How can an antibody cover a surface that mixes oily side chains, exposed backbone and charges of both signs? The strands and helices of this target, an ABM domain-containing protein, pose that problem. All structures and outcomes here are computed, not measured, and real binding may differ.

Target: MGESVALPVMSRIARYGKLVAHEGRGAELAELLLTAAAGLEGEPGCELYLVNRQADAPDTIWVTELWRDQDALDAVLETIKGSPETAAAMKLVEAAEMIELDPLGGKGPTPRVA

Starting antibody Fv: VH: QVQLQESGPGLVKPSETLSLTCTVSGFSIRDSTLHWVRQAPGKGLEWLGVIMMLDYAKYNTPFTSRLTISVDTSKNQFSLKLSSVTAADTAVYYCARSTDFALLHWGQGTLVTVSS VL: EIVLTQSPDFQSVTPKEKVTITCRASQSVSTNLHWYQQKPDQSPKLLIKHASTLQSGIPSRFSGSGSGTDFTLTINSLEAEDAATYYCQQSKKLPQTFGQGTKLEIK

Backbone model:
């Protein structure tokens, strides 16, 4: 029961990243992004970080992200800001767009239990 | 409602730095791809550069040594600094946000005159 | 750098006429070509993205076509409010570039 004292409702953050690599560099960009994804294995605030190649456009890479809350996303973004790994990836990028999403539910990651 | 608004001095002396700020609302600046475009009086549009993912700027070739684009998330602003200006830099300066790689949202533009 | 060349530079037109503006790219931009309208003392307004996708709120008399290097903006029945300068822009390869513009005036 804690109904007399409500816990804060944490709004999960979902977004799609679309990254278009320089012509012919899509596979290399994907490898750098997969390395970044591996670095998030120990980060419980990152609930999903999935790297996909657009099937009919091999230089277009999509990243599907789900974060526990805005603070979790901000903390990771601050940690990677200006890092050599992020700089290397962005050298390969011709264009990028992040699409903010409202997560409505569905089948997917369950919050981690300690 | 998406809004972008340029601000800064309308007059800049030759050899000085032109400094402009774009204040944004109605979208997340953190996730945005943000551009500066200018237009000299009576002339066409000229793309100056873009900043992606807060820190990753790409500049049009003539400006790589003089132009800096940066983001201040705490103020919901991104800015342009163009050093060593001459009369050739007199223009209306626009900030813009791209969506699906097209420039969908534009500020109103601000005229900057470079004159002694 | 990809150069975009528009044609014509200027056209004086009568309302109700069909107007065609072309944009030719110096190398292929696939469908990464966008069209903007700019009225005097106003910011540019996106009309068409990705060669042919009409933006929300833009009248259906506007249409776009093409891919690769040759693109066309069409106004099927010109209205007086369409007097403006029109620009194509490519986003395929950095630096992004605009065409030189096509000015339409009403007779």
């Amino acid at each position: 029961m804690g109904e007399s004292v409500a816990l804060p409702v944490m709004s999960r953050i979902a977004r799609y990243g679309k990254l278009v690599a320089h012509e012919g560099r899509g596979a290399e960009l994907a490898e750098l992004l997969l390395t970044a994804a591996a670095g998030l294995e120990g980060e419980p605030g990152c609930e999903l970080y999935l790297v996909n190649r657009q099937a009919d456009a091999p230089d277009t890479i999509w990243v599907t992200e789900l974060w526990r809350d805005q603070d979790a996303l901000d903390a990771v973004l601050e940690t990677i800001k200006g890092s050599p790994e992020t700089a290397a990836a962005m050298k390969l990028v011709e264009a990028a767009e992040m699409i903010e999403l409202d997560p409505l539910g569905g089948k997917g990651p369950t919050p981690r239990v300690a | 409602q998406v809004q972008l608004q340029e601000s800064g001095p309308g007059l800049v002396k030759p050899s000085e730095t032109l400094s402009l700020t774009c204040t944004v609302s109605g979208f997340s600046i953190r996730d945005s791809t943000l551009h500066w475009v200018r237009q000299a009086p009576g002339k066409g549009l000229e793309w100056l550069g873009v900043i992606m993912m807060l820190d990753y700027a790409k500049y049009n070739t003539p400006f790589t040594s003089r132009l800096t684009i940066s983001v201040d998330t705490s103020k919901n602003q991104f800015s342009l600094k163009l050093s060593s200006v001459t009369a050739a830099d007199t223009a209306v300066y626009y900030c813009a946000r791209s969506t699906d790689f097209a420039l969908l949202h534009w500020g109103q533009g601000t005229l900057v005159t470079v004159s002694s | 750098e990809i150069v975009l060349t528009q044609s014509p530079d200027f056209q004086s037109v009568t309302p109700k006429e069909k107007v065609t503006i072309t944009c030719r790219a110096s190398q292929s931009v696939s469908t990464n070509l966008h069209w903007y309208q700019q009225k005097p003392d106003q910011s540019p307004k996106l009309l068409i993205k990705h060669a042919s996708t009409l933006q929300s709120g833009i009248p259906s008399r506007f249409s776009g076509s093409g891919s690769g290097t040759d693109f066309t903006l069409t106004i099927n029945s010109l209205e007086a409010e369409d007097a403006a300068t029109y620009y194509c822009q490519q986003s395929k390869k950095l630096p992004q570039t605009f065409g030189q513009g096509t000015k339409l005036e009403i007779k």

Antibody residues are labelled VH or VL and numbered sequentially along each chain. Each variant is built on and compared with the template, the best design so far.

## Variant 1

In which direction do arginine in place of VH Met52 and glycine in place of VH Asp55 push binding?

Result: Downward, in the prediction. Met52 lies against target Met90, Ala95 and Ala96, and Asp55 against target Lys81. The variant has no reliable pose. Charge may suit that nonpolar patch poorly, but either substitution could be responsible.

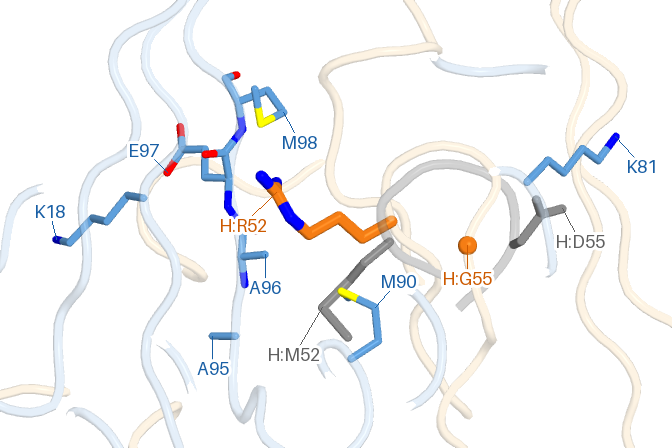
Arginine and glycine in place of VH Met52 and Asp55, overlaid on the template pose near target Lys81, Met90 and Ala96 (old side chains gray, new orange, target blue). In every panel, a dashed line is a polar contact in that particular model; only those that persist from model to model count as bonds in the text.

## Variant 2

Does valine in place of VH Thr99 make the antibody bind less well?

Result: No, predicted binding is far better, and this becomes the template. Both residues only graze target Glu97, while VH Arg30 gains contact with target Gln70. Exchanging a hydroxyl for a methyl may settle the CDR-H3 loop, though the contacts hardly explain so large a gain.

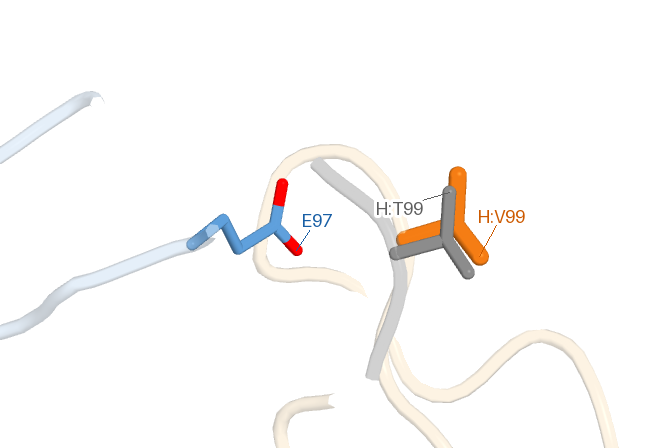
Valine in place of VH Thr99, near target Glu97.

## Variant 3

What is the impact of lysine in place of VH Asp100 with arginine in place of VL Lys93?

Result: Computed binding strength drops sharply. Asp100 hydrogen-bonds through its backbone to target Glu97, and Lys93 brushes target Glu94. Positive side chains look attractive here, yet the variant cannot be placed confidently, leaving the cause unclear.

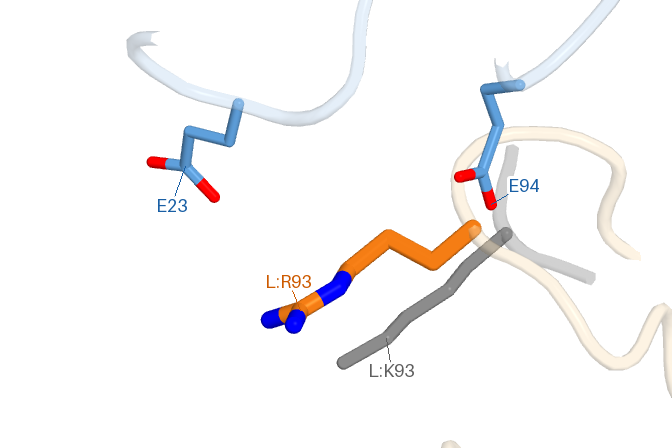
Arginine in place of VL Lys93, with target Glu23 and Glu94.

## Variant 4

Is asparagine in place of VH Asp55, with arginine in place of VH Phe101, worth trying?

Result: Probably not; binding is predicted to fall steeply. In the template, Asp55 forms a salt bridge with target Lys81, and Phe101 rests on target Lys18, Val20, Ala95, Ala96 and Glu97. No dependable pose remains, plausibly because arginine cannot replace the ring's broad packing.

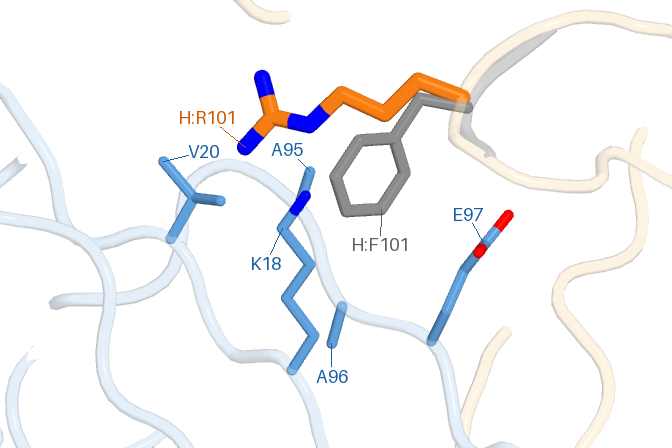
Arginine in place of VH Phe101, overlaid on the template pose by target Lys18, Val20 and Glu97.

## Variant 5

True or false: phenylalanine in place of VH Tyr56, with alanine in place of VH Ser98, strengthens binding?

Result: False; modelled binding weakens. The ring still meets target Thr86 and Met90, but position 98 loses its faint touch on target Glu97. The contact of VH Arg30 with target Gln70 also goes, as does the salt bridge to target Lys81. Either missing hydroxyl could matter.

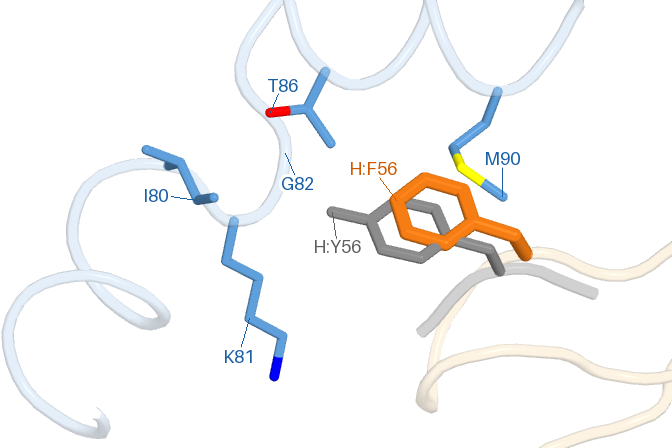
Phenylalanine in place of VH Tyr56, beside target Thr86 and Met90.

## Variant 6

Which way does arginine in place of VH Ser98 move binding?

Result: Far downward, by prediction. Serine just reaches target Glu97, and arginine leaves the complex uncertain. The long side chain may lack room, whatever its attraction to glutamate.

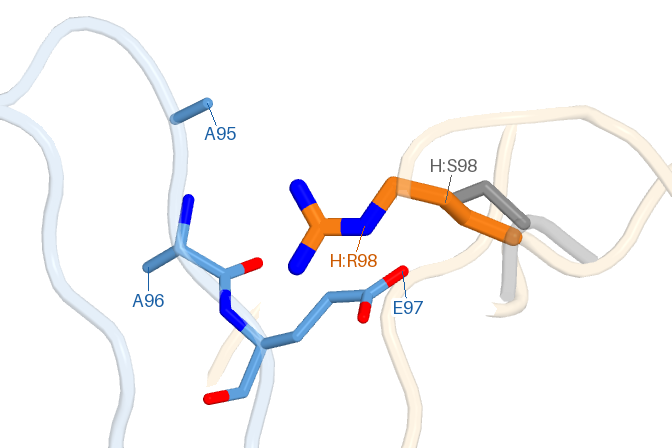
Arginine in place of VH Ser98, overlaid on the template pose near target Glu97.

## Variant 7

Does tryptophan in place of VH Asp55 weaken binding?

Result: Yes, much weaker binding is expected. Aspartate pairs with target Lys81, whereas tryptophan yields no trustworthy arrangement. Its bulk may be hard to accommodate.

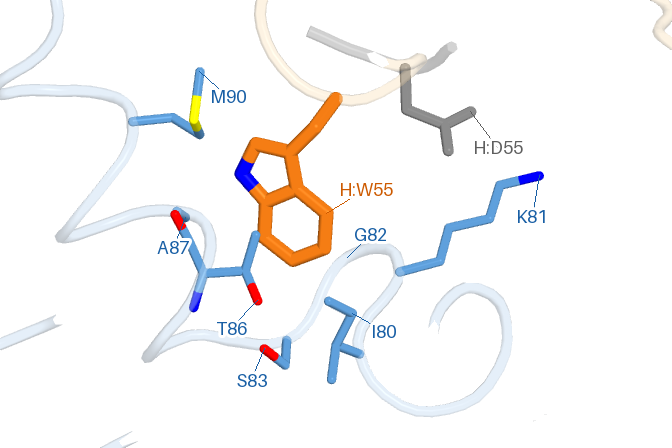
Tryptophan in place of VH Asp55, overlaid on the template pose near target Lys81 and Thr86.

## Variant 8

What do alanine in place of VH Ser32 and aspartate in place of VL Ser91 do to binding?

Result: Predicted strength increases, and both carry forward. Neither position contacts the target steadily, before or after, so the benefit may be indirect and cannot be assigned to either.

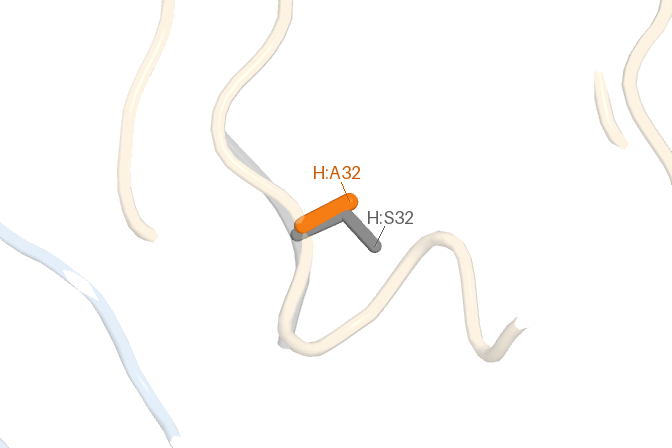
Alanine in place of VH Ser32, with no target residue close enough to draw.

## Variant 9

Is asparagine in place of VH Asp55 worthwhile alone?

Result: Not for binding; little change is expected, and the template stays. Asparagine still leans on target Lys81 without the salt bridge. The charge therefore seems dispensable, which points toward the loss of VH Phe101 in variant 4.

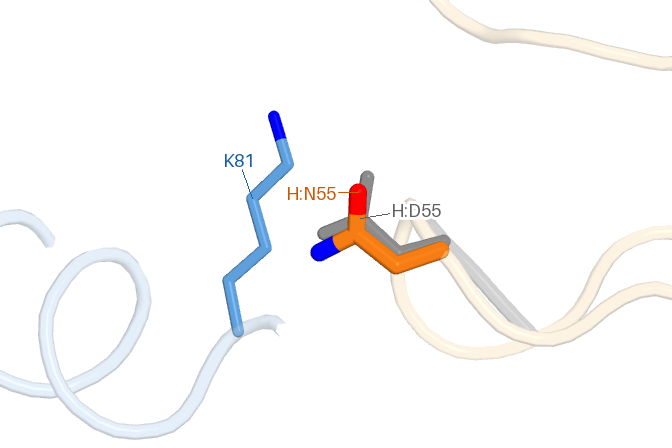
Asparagine in place of VH Asp55, beside target Lys81.

## Variant 10

True or false: arginine in place of VH Asp31, with threonine in place of VH Lys58, improves binding?

Result: False; computed binding is far weaker. Asp31 pairs with target Arg15, and Lys58 hydrogen-bonds to the backbone of target Met90 and Val93. The variant finds no convincing pose. Arginine may repel Arg15, and threonine may be too short to reach the backbone.

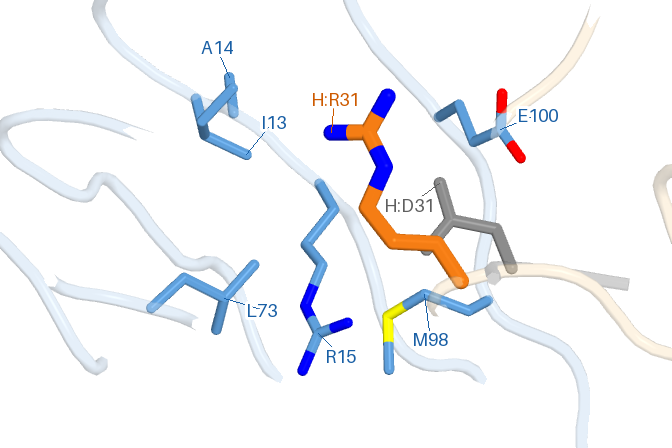
Arginine in place of VH Asp31, with target Arg15, Met98 and Glu100.

## Variant 11

Where do asparagine in place of VH Asp31 and alanine in place of VH Leu104 push binding?

Result: Upward, as modelled, and both join the template. Asn31 trades the salt bridge with target Arg15 for a hydrogen bond, keeps touching target Met98, and removes a negative charge near target Glu100. Position 104 makes no steady target contact either way. This pair alone cannot apportion credit.

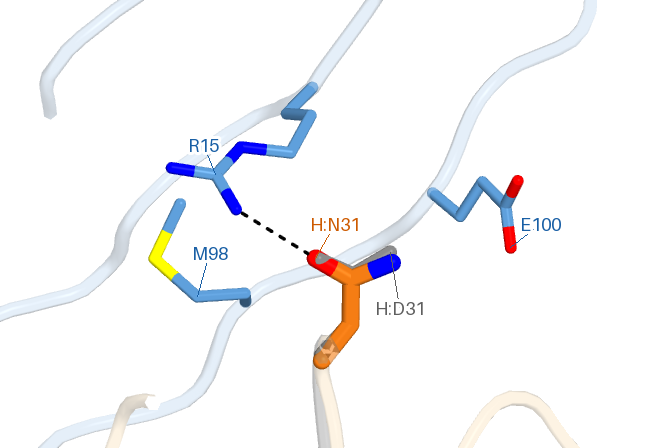
Asparagine in place of VH Asp31, among target Arg15, Met98 and Glu100.

## Variant 12

With asparagine in place of VH Ser28 and aspartate in place of VH Lys58, does the antibody bind less well?

Result: Yes, far less well in the prediction. Asn28 gains a hydrogen bond to target Glu100, but Asp58 loses those to the backbone of target Met90 and Val93, and surrounding packing rearranges. Aspartate cannot donate hydrogen bonds to backbone carbonyls, a likely contributor.

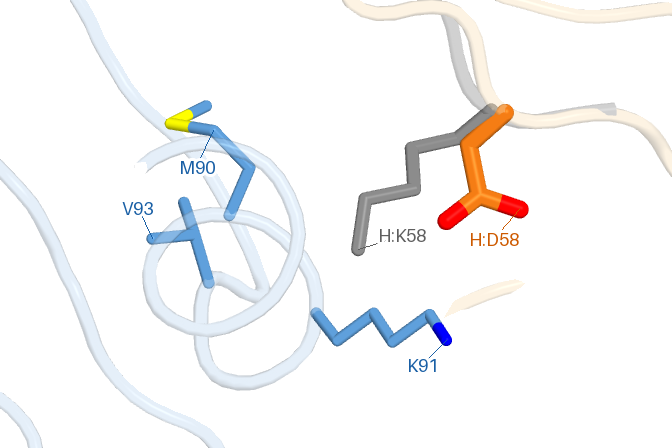
Aspartate in place of VH Lys58, near target Met90, Lys91 and Val93.

## Variant 13

What is the effect of restoring aspartate in place of VH Asn31?

Result: Expected binding strength decreases. The salt bridge to target Arg15 returns, along with the like charge beside target Glu100. This isolates position 31 and suggests that repulsion, or the cost of burying a charge, outweighs the bridge.

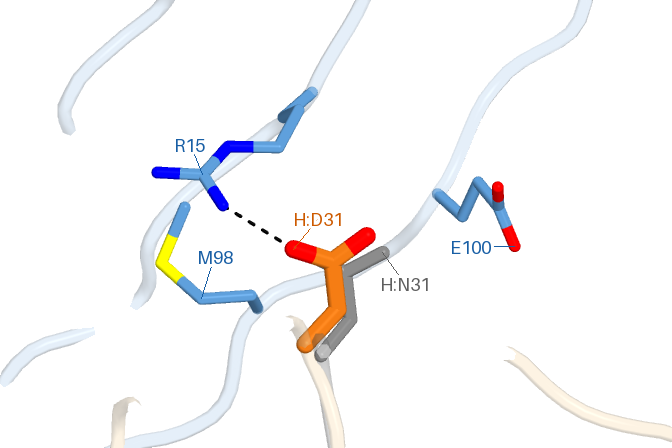
Aspartate in place of VH Asn31, among target Arg15, Met98 and Glu100.

## Variant 14

Are tryptophan in place of VH Lys58 and lysine in place of VH Phe101 worth making?

Result: Probably not; a large loss is predicted. Trp58 keeps the backbone hydrogen bonds, but Lys101 merely skims target Glu97. The pose shifts, breaking hydrogen bonds from VH Asn31 and Thr33 to target Arg15 and Ala96, respectively. The missing phenyl ring is the likelier cause.

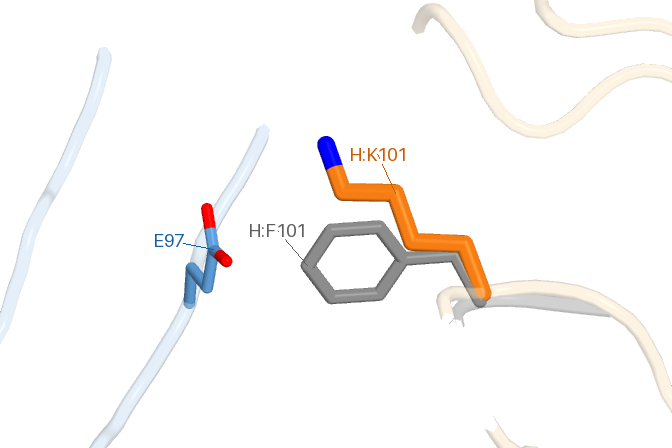
Lysine in place of VH Phe101 near target Glu97, with the template overlaid on the new pose.

## Variant 15

True or false: isoleucine in place of VH Met52, with proline in place of VH Phe101, strengthens binding?

Result: False; predicted binding gets much weaker. Position 52 moves from target Val93, Ala95 and Ala96 to target Met90, and Pro101 holds no steady target contact. Both replacements are nonpolar, so shape and reach probably matter too.

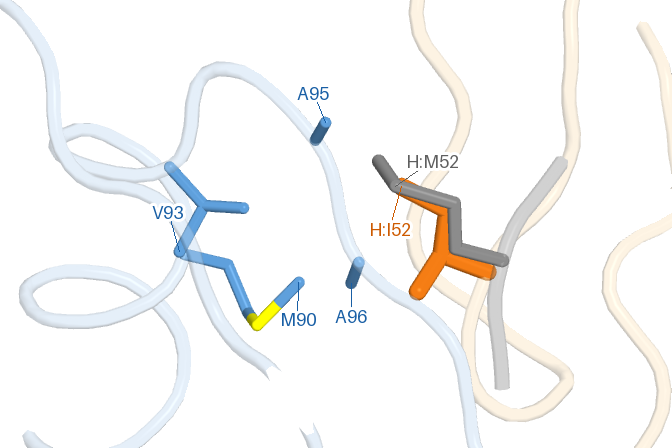
Isoleucine in place of VH Met52, with target Met90, Val93, Ala95 and Ala96.

## What the target wants

Variant 11 is the best overall, with predicted binding far better than the start. It carries VH Asn31, Ala32, Val99 and Ala104, and VL Asp91.

Final sequence: VH: QVQLQESGPGLVKPSETLSLTCTVSGFSIRNATLHWVRQAPGKGLEWLGVIMMLDYAKYNTPFTSRLTISVDTSKNQFSLKLSSVTAADTAVYYCARSVDFALAHWGQGTLVTVSS VL: EIVLTQSPDFQSVTPKEKVTITCRASQSVSTNLHWYQQKPDQSPKLLIKHASTLQSGIPSRFSGSGSGTDFTLTINSLEAEDAATYYCQQDKKLPQTFGQGTKLEIK

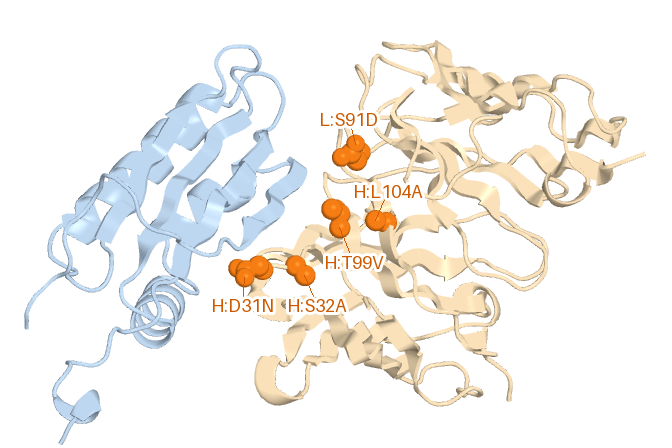
The final complex, with the target pale blue, the antibody pale orange and substituted side chains as orange spheres.

The predictions favor a nonpolar core: an aromatic ring at VH 101 over the target strands, flexible VH Met52 beside it, and VH Met53 and Tyr56 on target Met90. Around it, VH Thr33 and Lys58 hydrogen-bond to target backbone, VH Arg30 pairs with target Asp74, and the backbones of VH Asp100 and VL Leu94 engage target Glu97 and Glu94.

They also favor neutral asparagine at VH 31, between opposite target charges, and valine at VH 99, while VH 55 accepts aspartate or asparagine. They argue against tryptophan at VH 55 and arginine at VH 98. Replacing VH Met52, Lys58, Asp100 or Phe101 also looks risky, although that evidence comes only from paired substitutions.